Mutations in a nanobody modelled against a Photobacterium DUF2750 protein

The target was a DUF2750 domain-containing protein from Photobacterium.

Target sequence: MTKLTADIQANKDLFVTDTQETRIVWGLCNEEGDWLSVESSEFEESEVMPFWSTEADAKVQCEEEWAEFTPTEVPLDVFLEDWMITLSEDEVLVGLNWNSSLEGTETEATNVAKLYL

Starting nanobody, numbered sequentially along the chain: EVQLLESGGGLVQPGGSLRLSCAASGFSFGYMAMSWVRQAPGKGPEWVSGIVPNGGKTYYADSVKGRFTISRDNSKNTLYLQMNSLRAEDTAVYYCAKSLFANTRSLRDGYRGQGTLVTVSS

Predicted starting complex, target first:
Amino acid sequence: MTKLTADIQANKDLFVTDTQETRIVWGLCNEEGDWLSVESSEFEESEVMPFWSTEADAKVQCEEEWAEFTPTEVPLDVFLEDWMITLSEDEVLVGLNWNSSLEGTETEATNVAKLYL
Amino acid sequence: EVQLLESGGGLVQPGGSLRLSCAASGFSFGYMAMSWVRQAPGKGPEWVSGIVPNGGKTYYADSVKGRFTISRDNSKNTLYLQMNSLRAEDTAVYYCAKSLFANTRSLRDGYRGQGTLVTVSS
């Protein structure tokens, strides 16, 4: 069941709530082992890696130019403790629960852990 | 604390072989892509090879393709680079690096160790 709506703040809050319950974060990965990232619409020359709190909402995105990708789970502790640090070092932004229109939060990786305090 | 410790460098004649190792700790090694980057004296860093987290896909710079083989052992948290048919232009300090992108021109701001020197000389 997909959960995301046009309410960007609600989708962001849901990311935290769902992942605290399931302990799983979903990204998009292809068969070659590459994770999806895209150019930021808000910040020039910045890349964004989007993540979803449920497999179903991530799956919505896997069509057209993103059809090669599959929702792929990452443990929440790995996401927060390892991936956020690595993305920050690489200056890659984090997308949280973008809806089917690709609207949603883009934030610095260093800010993501704060959402769980 | 993240640590990457490169080893296995040395002096070798052209046409020779070396195997580099990178011992990793302090992070979830099996969830990270890994790469080798080298830096020749007086030059900027050059990406050499990358490998996806599960080891199933590898990538190489054209300058080393067919001669170098990257591999990993996730049970030992260790990354390897087998270097064959070495040439003078392979002389450099070799660093391992962690990333989420195996085929990336990943930025140098990621953690890397002190490196291991490979010298190819007659």

All structures and binding effects described here were predicted rather than measured, and experiments might show otherwise.

The first candidate, L107I, was expected to bind about as well as the starting design. Neither leucine nor isoleucine at this CDR3 position made a lasting contact with the target. The neighbouring Arg108 gained a hydrogen bond to the backbone of target Asp90, but the starting design remained the current lead.

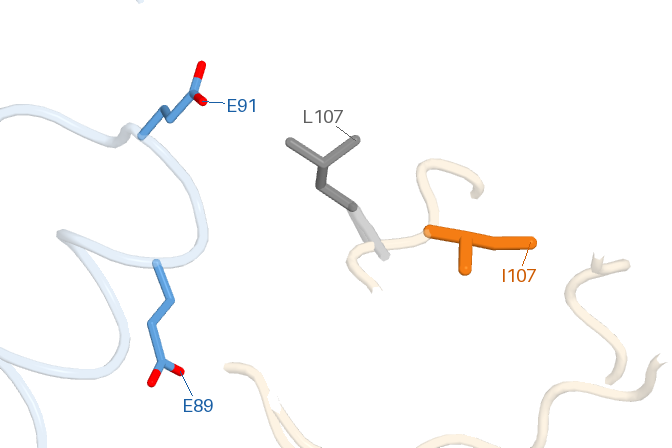
L107I near target Glu89 and Glu91, with the old side chain in gray, the new one in orange and target residues in blue. The close-ups each come from a single predicted structure, whose polar contacts are dashed; a bond that most other predictions lack is treated as absent in the text.

Binding was next computed for M32F, which hurt it severely. In CDR1, Met32 had rested against Thr86 on a target helix, whereas the phenylalanine variant could not be placed reliably. A rigid aromatic ring may have been too bulky for the space.

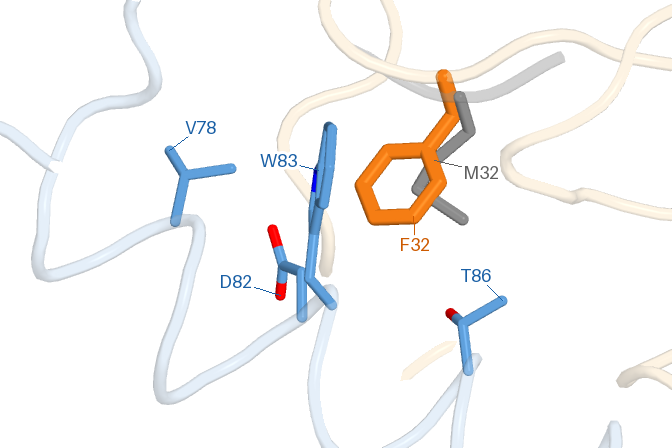
M32F with target Val78, Asp82, Trp83 and Thr86.

When L100H was modelled, it appeared to impair binding greatly. Leu100 in CDR3 had lain against a hydrophobic patch formed by target Met49, Trp83 and Leu87. With histidine no dependable binding mode emerged, probably because a polar ring was poorly suited to that surface.

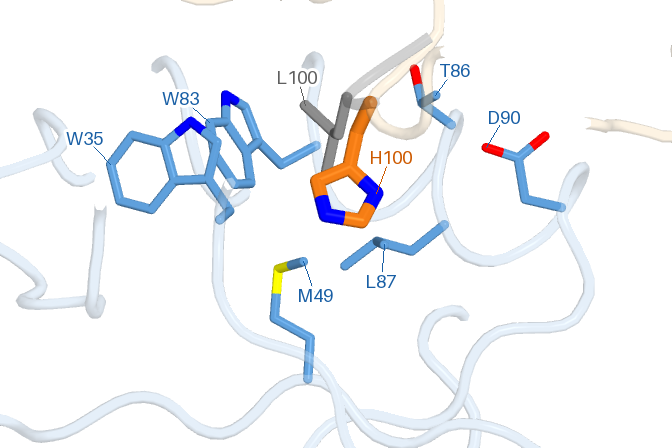
L100H with target Trp35, Met49, Trp83, Thr86, Leu87 and Asp90.

The G30D variant showed better predicted binding and became the current lead. Neither glycine nor aspartate at this CDR1 position touched the target consistently, although binder Leu100 gained a contact with target Thr86. Direct contacts did not explain the improvement, which may have come from a change in loop conformation.

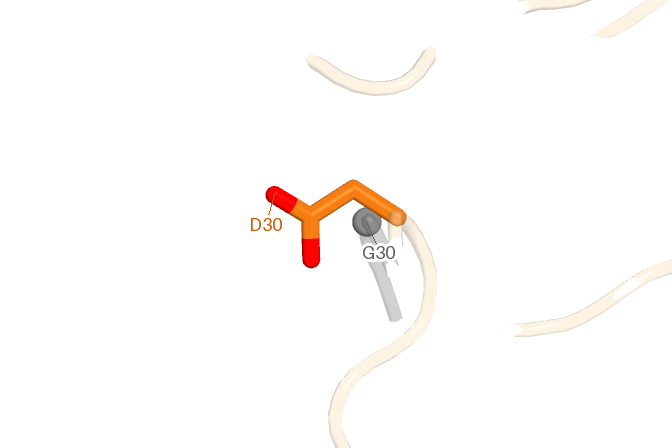
G30D, with no target residue close enough to be drawn.

The V52G candidate was expected to bind far more weakly than the current lead. Val52 in CDR2 had sat against Gly33 in a target loop, and without its side chain the complex became uncertain. Valine presumably filled the space beside a target residue that had no side chain to offer.

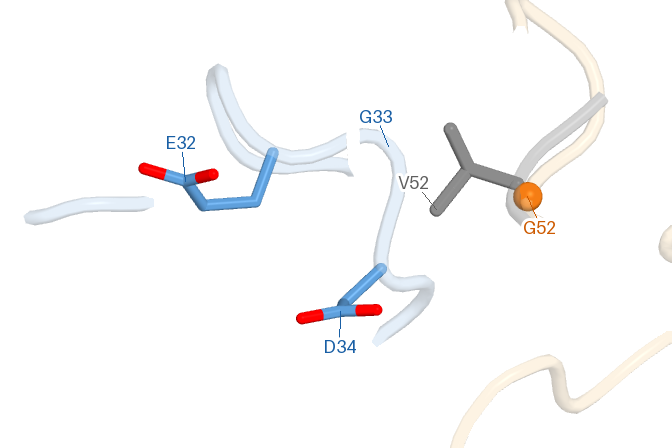
V52G with target Glu32, Gly33 and Asp34.

Binding was evaluated for F101Y, which was predicted to weaken it sharply. Phe101 in CDR3 had nestled among target Ser37, Met49, Leu87 and Val92, but the tyrosine variant found no convincing orientation. The added hydroxyl may have lacked either room or a hydrogen-bonding partner in this largely nonpolar site.

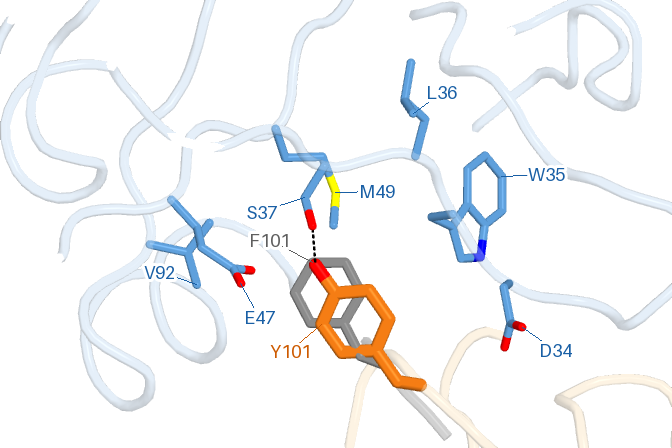
F101Y with target Asp34, Trp35, Leu36, Ser37, Glu47, Met49 and Val92.

The next mutation modelled, R108E, appeared to impair binding. Arg108 in CDR3 had leaned on target Asp90, whereas glutamate brought a negative charge close to target Glu91. Repulsion from this acidic stretch was the likely cause, and the contact between binder Leu100 and target Thr86 was also lost.

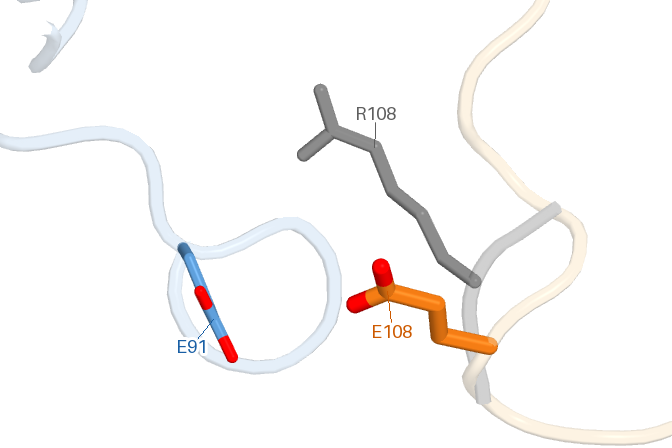
R108E near target Glu91, with the old binder laid onto the new pose.

The Y59P variant showed essentially unchanged binding in the model and was not retained. Proline removed the hydrogen bond from Tyr59 in CDR2 to target Asp34, and binder Leu100 lost contact with target Thr86. Binder Lys57 may have compensated, since it now lay against target Asp34, formed a salt bridge with it and shared a backbone hydrogen bond with target Glu32.

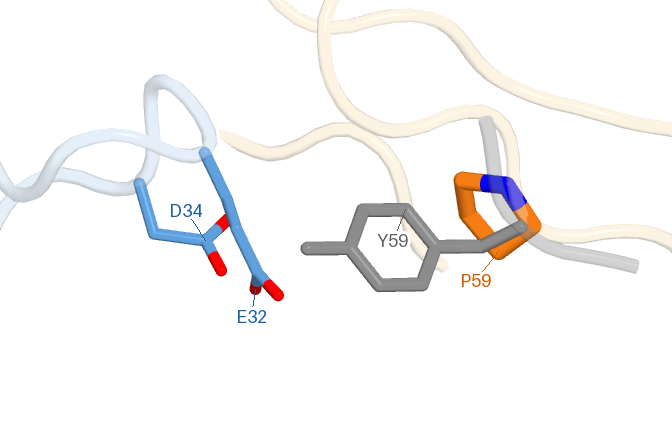
Y59P with target Glu32 and Asp34.

The M32L candidate was expected to bind more strongly than the current lead, and the mutation was carried forward with G30D. In the G30D design, Met32 had touched target Asp82, Trp83 and Thr86, while leucine kept only Trp83 and Thr86. The gain therefore seemed to reflect fit, leucine being less flexible than methionine and less bulky than the phenylalanine tried earlier.

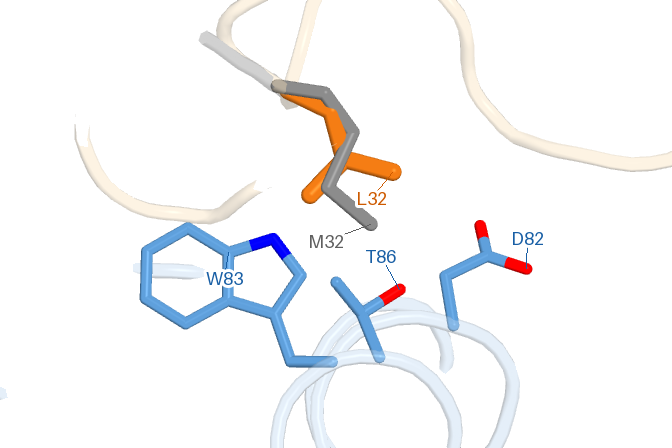
M32L with target Asp82, Trp83 and Thr86.

Binding was then computed for V52S, which reduced it greatly. Where binder Val52 had covered target Gly33, serine gave no trustworthy arrangement of the two proteins. As with glycine, the loss of nonpolar bulk was a plausible cause.

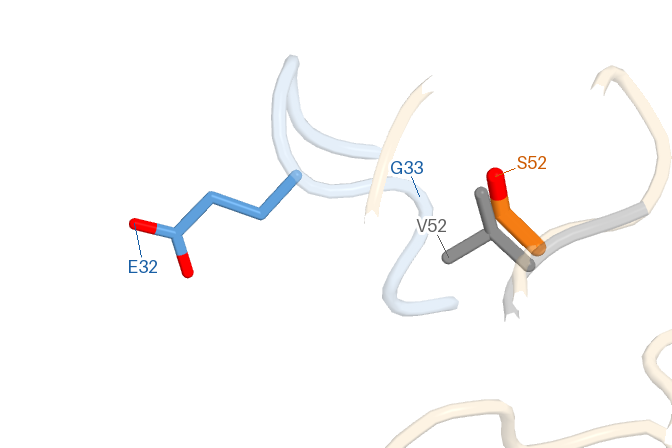
V52S with target Glu32 and Gly33.

Modelling of A102K suggested that it severely impaired binding. Ala102 in CDR3 had only grazed target Asp34, and the lysine variant had no well-defined placement. Although lysine could in principle have paired with that aspartate, there may have been too little room for its long side chain.

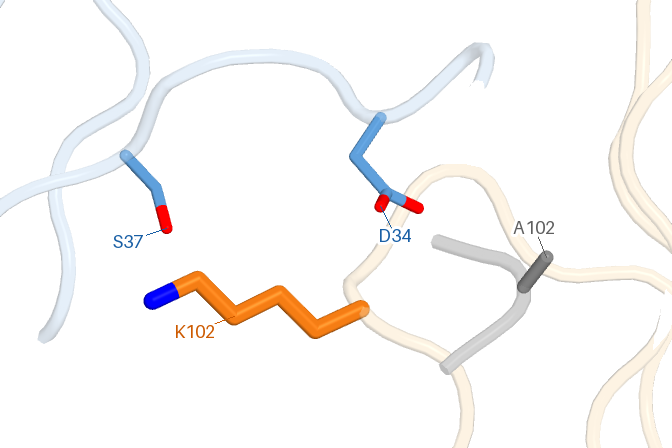
A102K near target Asp34 and Ser37, with the variant laid onto the earlier design's pose.

The V52N variant showed much poorer predicted binding. Asparagine merely brushed target Glu32 and Gly33, in place of valine's steady contact with Gly33. Because asparagine is similar to valine in size, the three substitutions together suggested that this CDR2 position depended on a branched, nonpolar side chain.

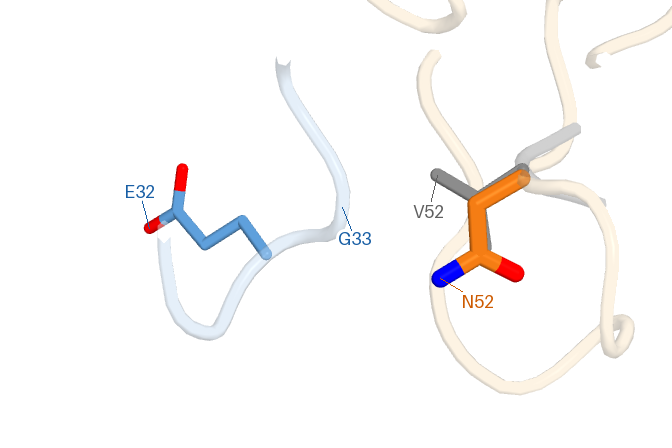
V52N with target Glu32 and Gly33.

The P53F candidate was expected to bind more strongly than the current lead, which it replaced. Pro53 in CDR2 had made no persistent contact, whereas phenylalanine reached target Cys29, Gly33 and Trp35, probably burying additional nonpolar surface. Elsewhere, binder Tyr31 gained a contact with target Trp83, binder Tyr59 settled against target Asp34, and binder Lys57 formed a salt bridge with target Glu32.

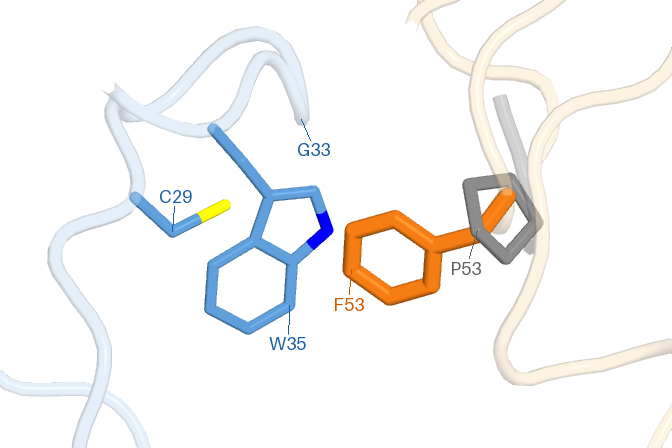
P53F with target Cys29, Gly33 and Trp35.

Binding was evaluated for Y31F, which neither helped nor hurt it in the prediction, so tyrosine was kept. Both residues at this CDR1 position lay against target Pro75, Val78 and Trp83 and made a backbone hydrogen bond to Trp83. The ring thus appeared to matter more than the hydroxyl.

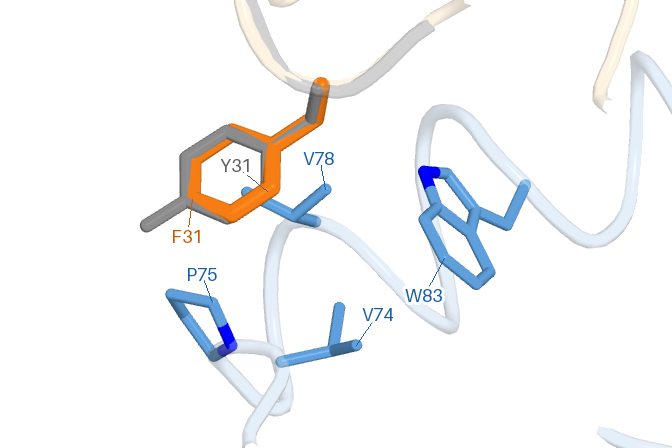
Y31F with target Val74, Pro75, Val78 and Trp83.

When S99H was modelled, it appeared to weaken binding greatly. Histidine preserved the hydrogen bond from this CDR3 position to target Asp90, but packing was lost between binder Tyr59 and target Asp34 and between binder Phe101 and target Leu87. The larger side chain may have disturbed how the loops were seated.

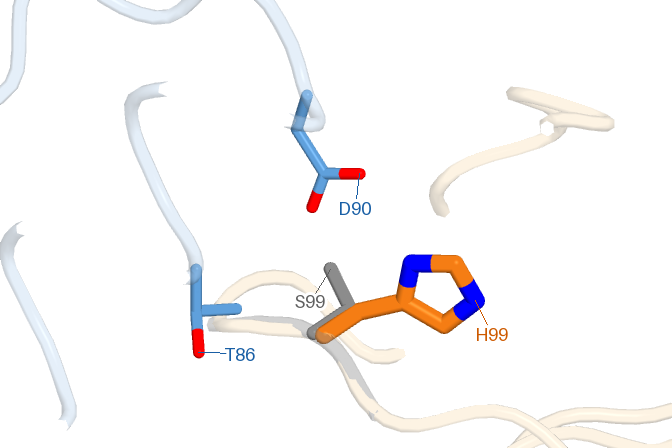
S99H with target Thr86 and Asp90.

The K98Q variant showed poorer computed binding. Glutamine in CDR3 kept the hydrogen bond to target Thr86 but lost the salt bridge to target Glu89, which suggested that the charge mattered. Binder Tyr31 gained a contact with target Val74, while binder Leu32 and Phe101 lost theirs with target Trp83 and Trp35, respectively.

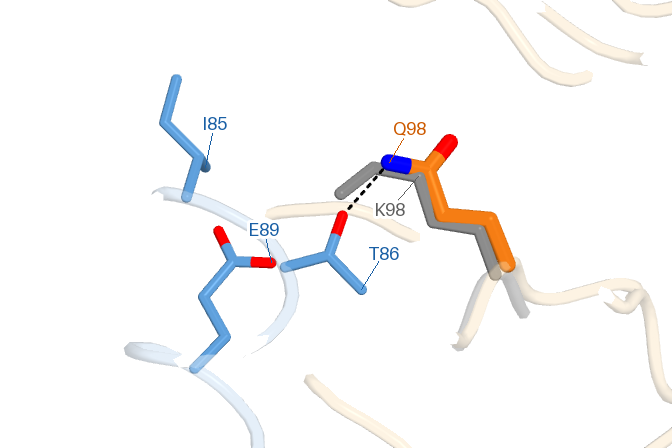
K98Q with target Ile85, Thr86 and Glu89.

The best design in the series was G30D/M32L/P53F, which had a confidently modelled interface and was predicted to bind far better than the starting nanobody.

Final sequence: EVQLLESGGGLVQPGGSLRLSCAASGFSFDYLAMSWVRQAPGKGPEWVSGIVFNGGKTYYADSVKGRFTISRDNSKNTLYLQMNSLRAEDTAVYYCAKSLFANTRSLRDGYRGQGTLVTVSS

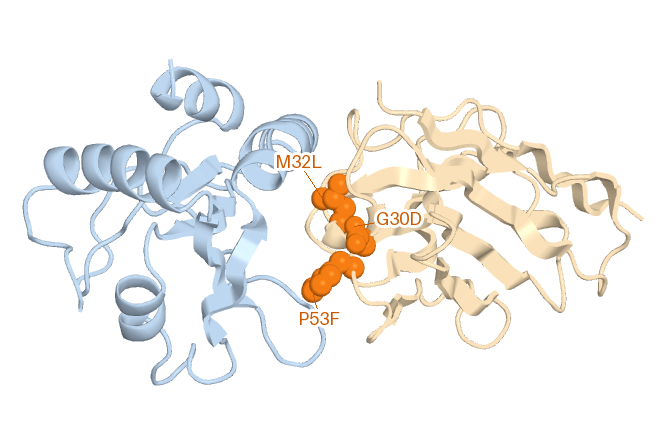
The whole final complex, with the target in pale blue, the binder in pale orange and the side chains that differ from the start as orange spheres.

Overall, the predictions favored a binder with closely fitted nonpolar side chains in all three CDRs. In CDR3, Leu100 and Phe101 covered the target surface around Trp35, Met49, Trp83, Leu87 and Val92. In CDR1, either tyrosine or phenylalanine at position 31 suited target Pro75, Val78 and Trp83, and leucine at position 32 suited target Trp83 and Thr86. Aspartate was preferred to glycine at position 30 despite making no steady contact. In CDR2, valine at position 52 and phenylalanine at position 53 were favored around target Gly33.

Around this core, the predictions favored positive charges and hydrogen-bond donors facing the target's acidic residues. Binder Lys57, Lys98 and Arg108 paired with target Glu32, Glu89 and Glu91, and binder Ser28 and Ser99 bonded to target Asp82 and Asp90. Binder positions 59 and 107 each tolerated the one substitution tried. The changes to avoid in the binder were removing the charge at 98 or reversing it at 108, introducing polar groups at 52, 100 or 101, deleting the side chain at 52, and placing bulkier residues at 32, 99 or 102.